A tryptophan on a strand of the target, a DUF2096 family protein from a Candidatus Bathyarchaeota archaeon, is the landmark of this site. The 81-residue minibinder pairs its first strand with that strand and rests a helix against the target's helices on either side. All structures and effects here are predictions, with no binding measurements behind them.

Target sequence: MGYLTAWKVLEQMIADLRKRGIAIPADIMNDLKSAKILINILKADPCHIETSQKVEGYLLNIESYLVSQGQKRFGANYVEEWLRRLDEASQRPHEEEVAEEEKIRFIPGLPREQKWIRVKPTAEFTLERIKALAKEANLLFNVQSDGYLLVYGEDERIKEFVKKMATKYGLKEEK

Starting binder: SVFSLMSEEEIRLVRYAFFFAVSPKNRTNIEFFIPDPDSPDEKDGLYFALEYEKRTVIIRKKGRIFFYNFYAMRRMLERAQ

This is the structural model for those sequences.
């Protein structure tokens, strides 16, 4: 997860900026406090999507402000060091890589070079809608034992499928 | 970050897959694999998996495996613009 560890790095960056004479706006401090409250709620209910989304949003907003201020006042190298710490706080240790490599999926019966995508159907993005989209992209598909739809075929068609899936079924605009 | 190992096209694919999966309309798991056209080793290709309920993204590229939470992924995608 790593929300709390990322939160702690942001708190440390705020402390460092204050030590360097930068005042942190009250609304940023309020976001930091709100994020911690919600992170604590997630400990009791880790799968509460709305709370997770709010935490993710608060952390992004705080980071955006601190990076902007740190870059303006102390330059890119200052900010790059804090972003490195934040990346580490948001990632798992490298030594887990060996045990987790066994969890990387392979698809029996497909060549190792085969391009593929697996999508879990939902109430709104149903198996029939996924199949229709795969047909539009001239891709092969089958339903796997875990209920996912496996879609496979030519590389460019897989890339087109991913793009169409995202743009047709709810891509959120970036700022 | 893992994006330093990836092409702009590969980063765009990750962006599409991520925002599709986390969209309020979908809230779902997605997983894909794109081999490296310049390498016969499948571990050099791009593997992406998103586990919605775990709020986790897994990316393998150039034989290395990376784990990100959704906050980190959004931040990385924003900075890659």
């Amino acid at each position: 997860m790593g929300y709390l560890t990322a939160w702690k790095v942001l708190e440390q960056m705020i402390a460092d900026l204050r030590k360097r004479g930068i005042a942190i706006p009250a609304d940023i401090m309020n976001d930091l406090k709100s994020a911690k409250i919600l992170i604590n709620i997630l400990k009791a209910d880790p799968c509460h999507i709305e709370t997770s989304q709010k935490v993710e949003g608060y952390l992004l907003n705080i980071e955006s402000y601190l990076v902007s201020q740190g870059q303006k006042r102390f330059g890119a190298n200052y900010v790059e060091e804090w972003l490195r710490r934040l990346d580490e706080a948001s990632q798992r240790p490298h030594e887990e890589e060996v045990a987790e490599e066994e969890k990387i999926r392979f698809i029996p019966g497909l060549p190792r070079e085969q391009k593929w995508i697996r999508v879990k159907p939902t109430a709104e993005f149903t198996l029939e809608r996924i199949k229709a989209l795969a047909k539009e992209a001239n891709l092969l598909f089958n339903v796997q034992s875990d209920g996912y739809l496996l879609v496979y075929g030519e590389d460019e068609r897989i890339k087109e499928f991913v793009k169409k899936m995202a743009t047709k079924y709810g891509l959120k605009e970036e700022k | 970050s893992v994006f330093s190992l990836m092409s702009e096209e590969e980063i765009r694919l990750v962006r599409y897959a991520f925002f599709f999966a986390v969209s309020p309309k979908n809230r779902t798991n997605i997983e894909f694999f794109i081999p490296d056209p310049d390498s016969p080793d499948e571990k050099d290709g791009l593997y992406f998996a998103l586990e919605y309920e775990k709020r986790t993204v897994i990316i393998r590229k150039k034989g290395r495996i990376f784990f990100y939470n959704f906050y980190a992924m959004r931040r990385m995608l924003e900075r890659a613009q």

Every change is to the binder. Each mutant is compared with the parent sequence, the best design up to that point.

## Mutant 1: N29D, Y47W, R55L

Together, N29D, Y47W and R55L are expected to hurt. D29 keeps the hydrogen bonds to target K120 and Y148, and W47 still lies against target I104 and W116. On the binder's third strand, L55 trades a salt bridge with target E56 for contact with I49. That is the most visible difference, but it cannot be separated from the new charge at 29 or the larger ring at 47.

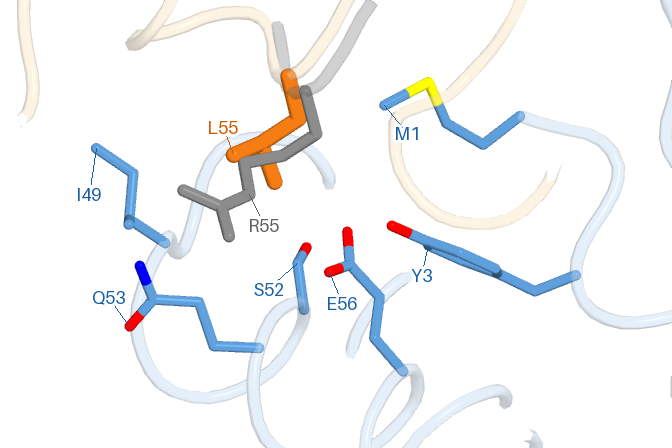
R55L beside target I49, S52 and E56, with the old side chain gray, the new one orange and target residues blue. Here and below, any dashes link polar atoms that lie close in one sampled model; only those that persist from model to model count as bonds in the text.

## Mutant 2: Q81M

Q81M leaves predicted affinity about the same. The binder's terminal glutamine only grazes target E174, and methionine finds no lasting partner, so there seems little at stake here. Q81 stays.

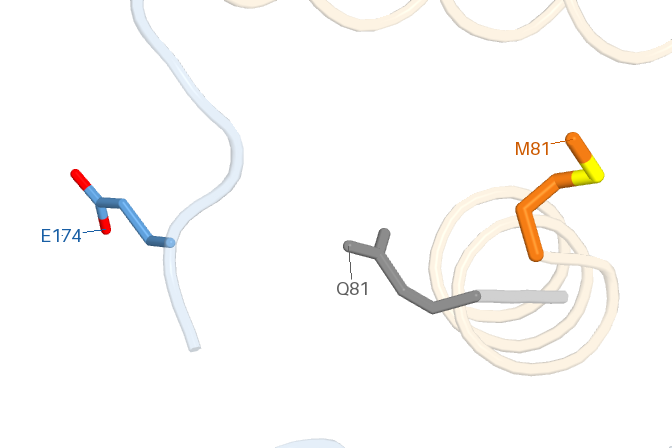
Q81M near target E174.

## Mutant 3: R55H, Y71P

Predicted affinity decreases with R55H and Y71P. In the binder's second helix, Y71 lies across target A6, E56, L59 and L60 and hydrogen-bonds to E63. Proline reaches only E56 and may also strain the helix, making it a plausible culprit, although H55 gives up the salt bridge to target E56 at the same time.

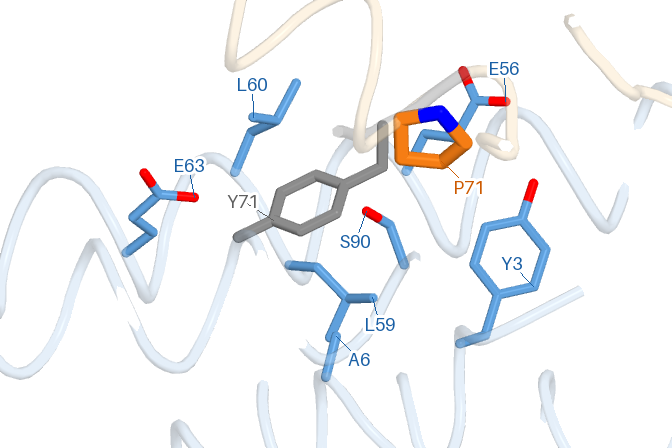
Y71P among target A6, E56, L59, L60 and E63.

## Mutant 4: P35H

On its own, P35H is expected to help. At the end of the binder's first strand, proline touches target E113 and K115. Histidine keeps K115 and adds a backbone hydrogen bond to target D155, while the neighboring binder I34 settles against target I158. Removing proline frees a backbone NH and relaxes the strand, which may account for the gain. This mutant becomes the parent sequence.

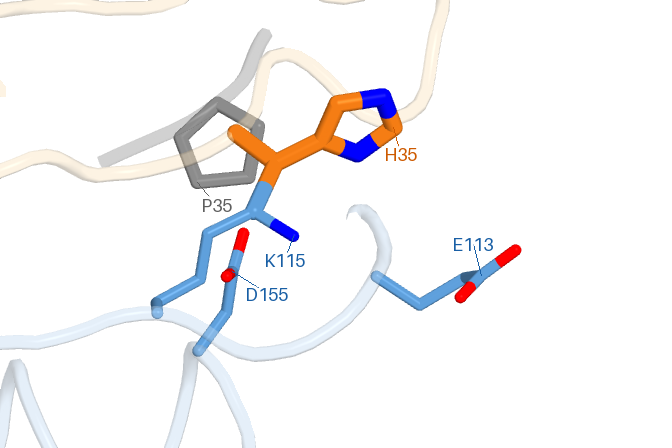
P35H with target E113, K115 and D155.

## Mutant 5: S23N, E31D

S23N with E31D is expected to make little difference. In a binder loop, N23 moves the contact from target L171 to G170 and hydrogen-bonds to its backbone. On the first strand, the shorter D31 keeps the salt bridges to target R105 and R118, suggesting that either acid suits these arginines. Neither change is retained.

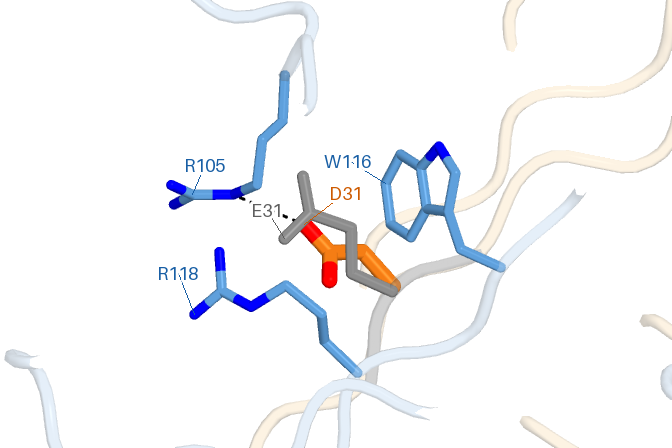
E31D with target R105, W116 and R118.

## Mutant 6: N29L, I30W, Y71W

N29L, I30W and Y71W bring a large decrease in predicted affinity. The complex can no longer be modelled reliably, so the new contacts are unknown. Leucine cannot make N29's side-chain hydrogen bond to target Y148. Tryptophan may be too bulky where I30 fits against target I117, V119 and M165, or where Y71 meets target L59 and L60. Any of these could be responsible.

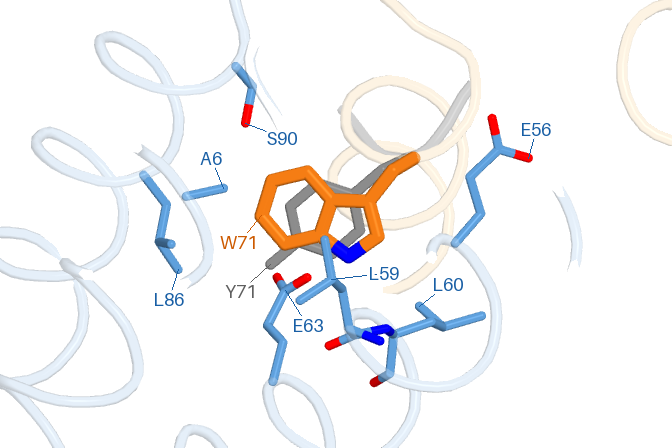
Y71W near target L59, L60, E63 and L86.

## Mutant 7: F33G, I34L

With F33G and I34L, predicted affinity increases. G33 loses the ring's contact with target K115 and W116 but keeps its backbone pairing with W116. L34 holds on to target I158 and K159 and also reaches D155, where binder H35 gains a hydrogen bond. A closer fit to this target helix may outweigh the missing ring, though neither change is tested alone. Both enter the parent sequence.

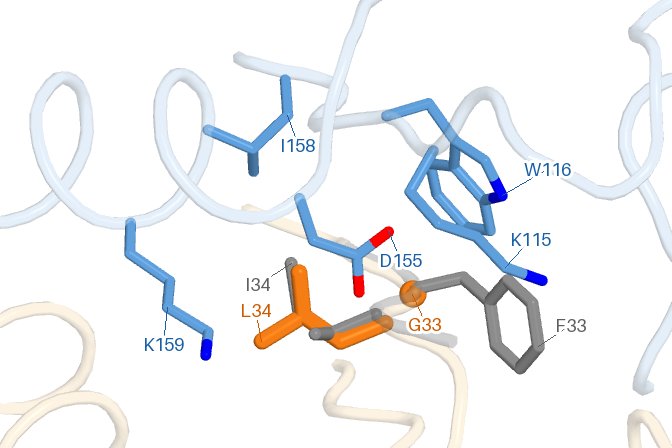
I34L and F33G with target K115, W116, D155, I158 and K159.

## Mutant 8: L13W, F19K, T28M

The combination of L13W, F19K and T28M is expected to hurt badly. In the binder's first helix, W13 shifts from target V162 to I158, K19 touches target L171, and the unchanged Y16 leaves target A166. In the following loop, M28 reaches target V119 and F125 but loses threonine's hydrogen bond to the K120 backbone. A displaced helix and an unanchored loop could both contribute.

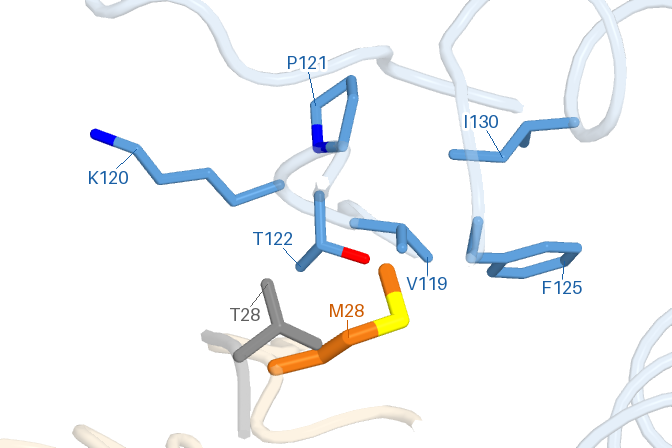
T28M with target V119, K120, T122 and F125.

## Mutant 9: T28W, F66H

Predicted affinity decreases sharply for T28W with F66H. No dependable bound arrangement emerges. Binder F66 has no steady hold on the target, whereas T28 sits against target K120 and T122, so a large ring replacing that small hydrogen-bonding residue is the likelier problem. An effect of H66 on the binder's own fold remains possible.

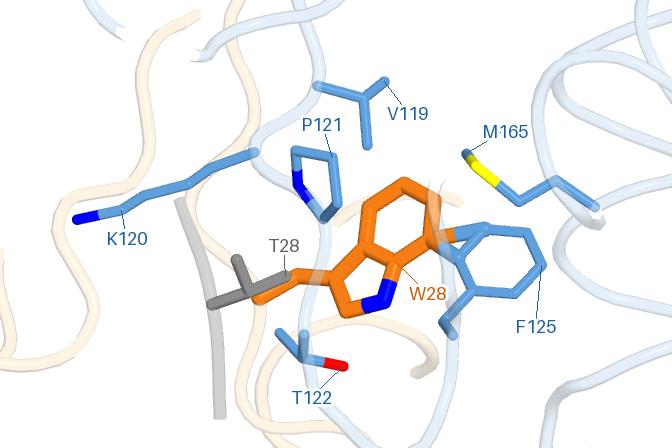
T28W near target K120, P121, T122 and F125.

## Mutant 10: S1L, L13F, F19Y

S1L, L13F and F19Y are expected to hurt severely. Position 1 stays clear of the target, and position 19 only brushes it before and after. F13 meets target K159 and V162 just as leucine does, but binder L34 loses target D155, I158 and K159. The larger ring may crowd L34 off the helix they share, although the changes are not tested separately.

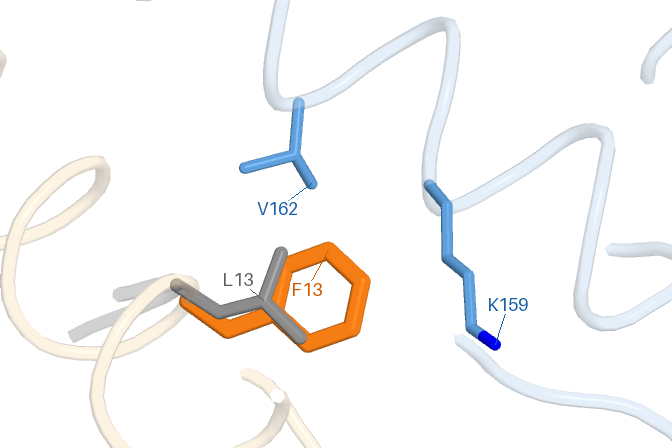
L13F against target K159 and V162.

## Mutant 11: E9D, G33F, R55S

Predicted affinity increases when E9D, G33F and R55S are combined. In the first helix, D9 withdraws from the target, giving up a salt bridge with K159 but escaping the like charge of E156. The restored F33 covers target Q114 and W116, and binder H35 now pairs with the Q114 backbone, extending the shared sheet while losing its backbone bond to D155.

S55 only skims the target and has no salt bridge to E56. That bridge is evidently dispensable here, so its loss is a doubtful explanation for mutants 1 and 3. No single change can take the credit, and all three join the parent sequence.

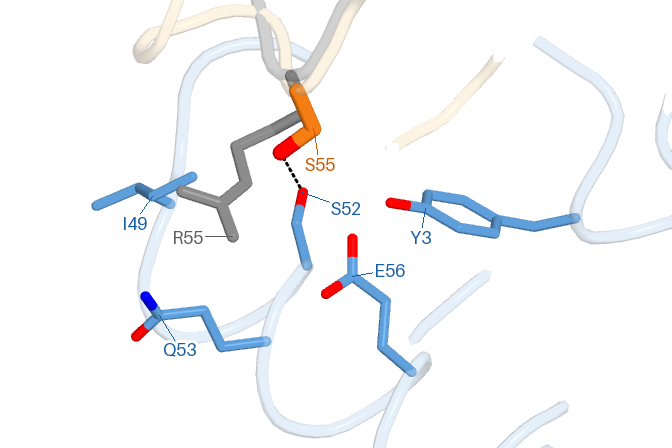
R55S near target Y3, I49, S52, Q53 and E56.

## Mutant 12: F19W, T28D

A steep decrease in predicted affinity follows F19W and T28D. W19 touches target L171 as phenylalanine does. D28 stays by target K120 and T122 but loses the hydrogen bond to the K120 backbone, and binder N29 loses its pairing there too. Like methionine and tryptophan, aspartate lacks threonine's hydroxyl, which may anchor this end of the strand. Each of those replacements comes with other changes, so this remains an inference.

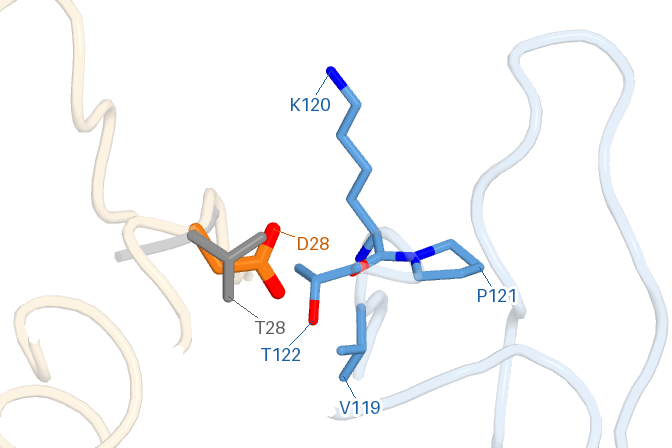
T28D with target V119, K120, P121 and T122.

## Mutant 13: N29V, I65T

N29V and I65T are expected to hurt greatly. V29 keeps the backbone pairing with target K120 but cannot hydrogen-bond to Y148. On the binder's fourth strand, the smaller, polar T65 leaves target E97, E101 and I104 and only grazes H94, E95 and E96. Both the lost bond and the lost nonpolar packing may matter.

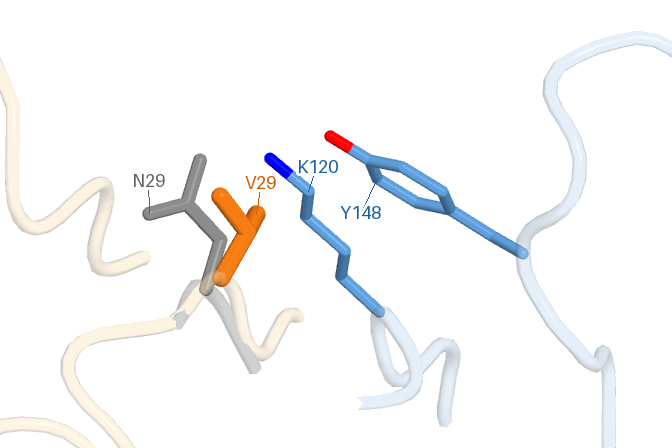
N29V with target K120 and Y148.

## Mutant 14: Y47F

Removing a hydroxyl through Y47F decreases predicted affinity. On the binder's second strand, tyrosine touches target I104, while phenylalanine also reaches R105 and W116. The contacts do not explain the decrease, since the hydroxyl shows no hydrogen bond to the target. Y47 is kept.

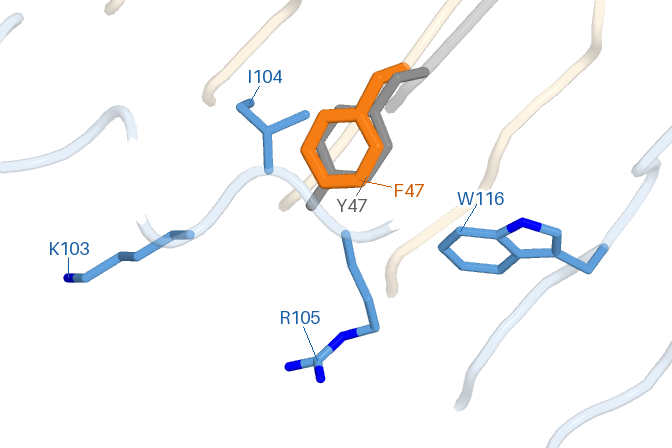
Y47F with target I104, R105 and W116.

## Mutant 15: A72Y

A72Y is expected to hurt. In the binder's second helix, alanine scarcely reaches target S90, whereas tyrosine presses against D87, R92 and P93. Binder Y68 and N69 lose contact with target Q91 and Y3 respectively, and binder E42 loses its salt bridge to target R112. Despite some new contacts nearby, the ring may disturb more than it adds.

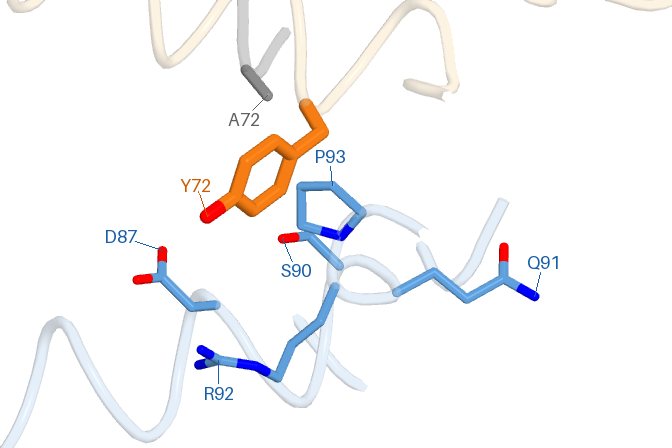
A72Y with target D87, S90, R92 and P93.

## The resulting design

Mutant 11 is the best overall, differing from the start by E9D, I34L, P35H and R55S. Its predicted affinity is much higher than the starting binder's, and its interface is modelled with confidence.

Final binder: SVFSLMSEDEIRLVRYAFFFAVSPKNRTNIEFFLHDPDSPDEKDGLYFALEYEKSTVIIRKKGRIFFYNFYAMRRMLERAQ

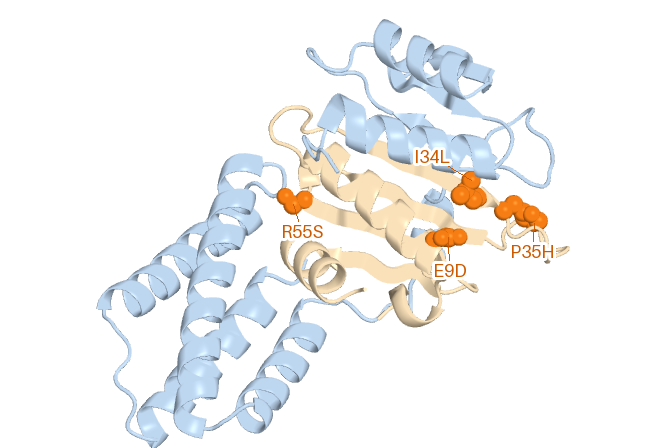
The final complex, with the target pale blue, the binder pale orange and side chains that differ from the start as orange spheres.

## What the target wants

The predictions favor a binder strand paired with the target backbone from Q114 to K120. At one end, T28 and N29 offer small polar side chains to target K120 and Y148. I30 and F32 cover target I117, an acid at 31 meets target R105 and R118, and F33 lies on target W116. The strand finishes with leucine at 34 and with histidine, in preference to proline, at 35.

On one flank, binder L13, Y16 and F20 supply hydrophobic packing along the target helix from K159 to Y169. On the other, Y71 combines a ring for target L59 and L60 with a hydroxyl for E63, and R75 pairs with target E63 and D87. Between them, the favored designs keep Y47 and the nonpolar I65 against target I104. Position 55 can be small, and position 81 appears to contribute little.

The clearest things to avoid are phenylalanine at 47 and tyrosine at 72, each expected to hurt alone despite touching more of the target. Evidence from combined changes also argues against replacing T28, N29 or Y71, putting large rings at 13 or 30, and making 65 small and polar. Every mutant that replaces F19 also has much lower predicted affinity, though its slight contact with the target does not say why.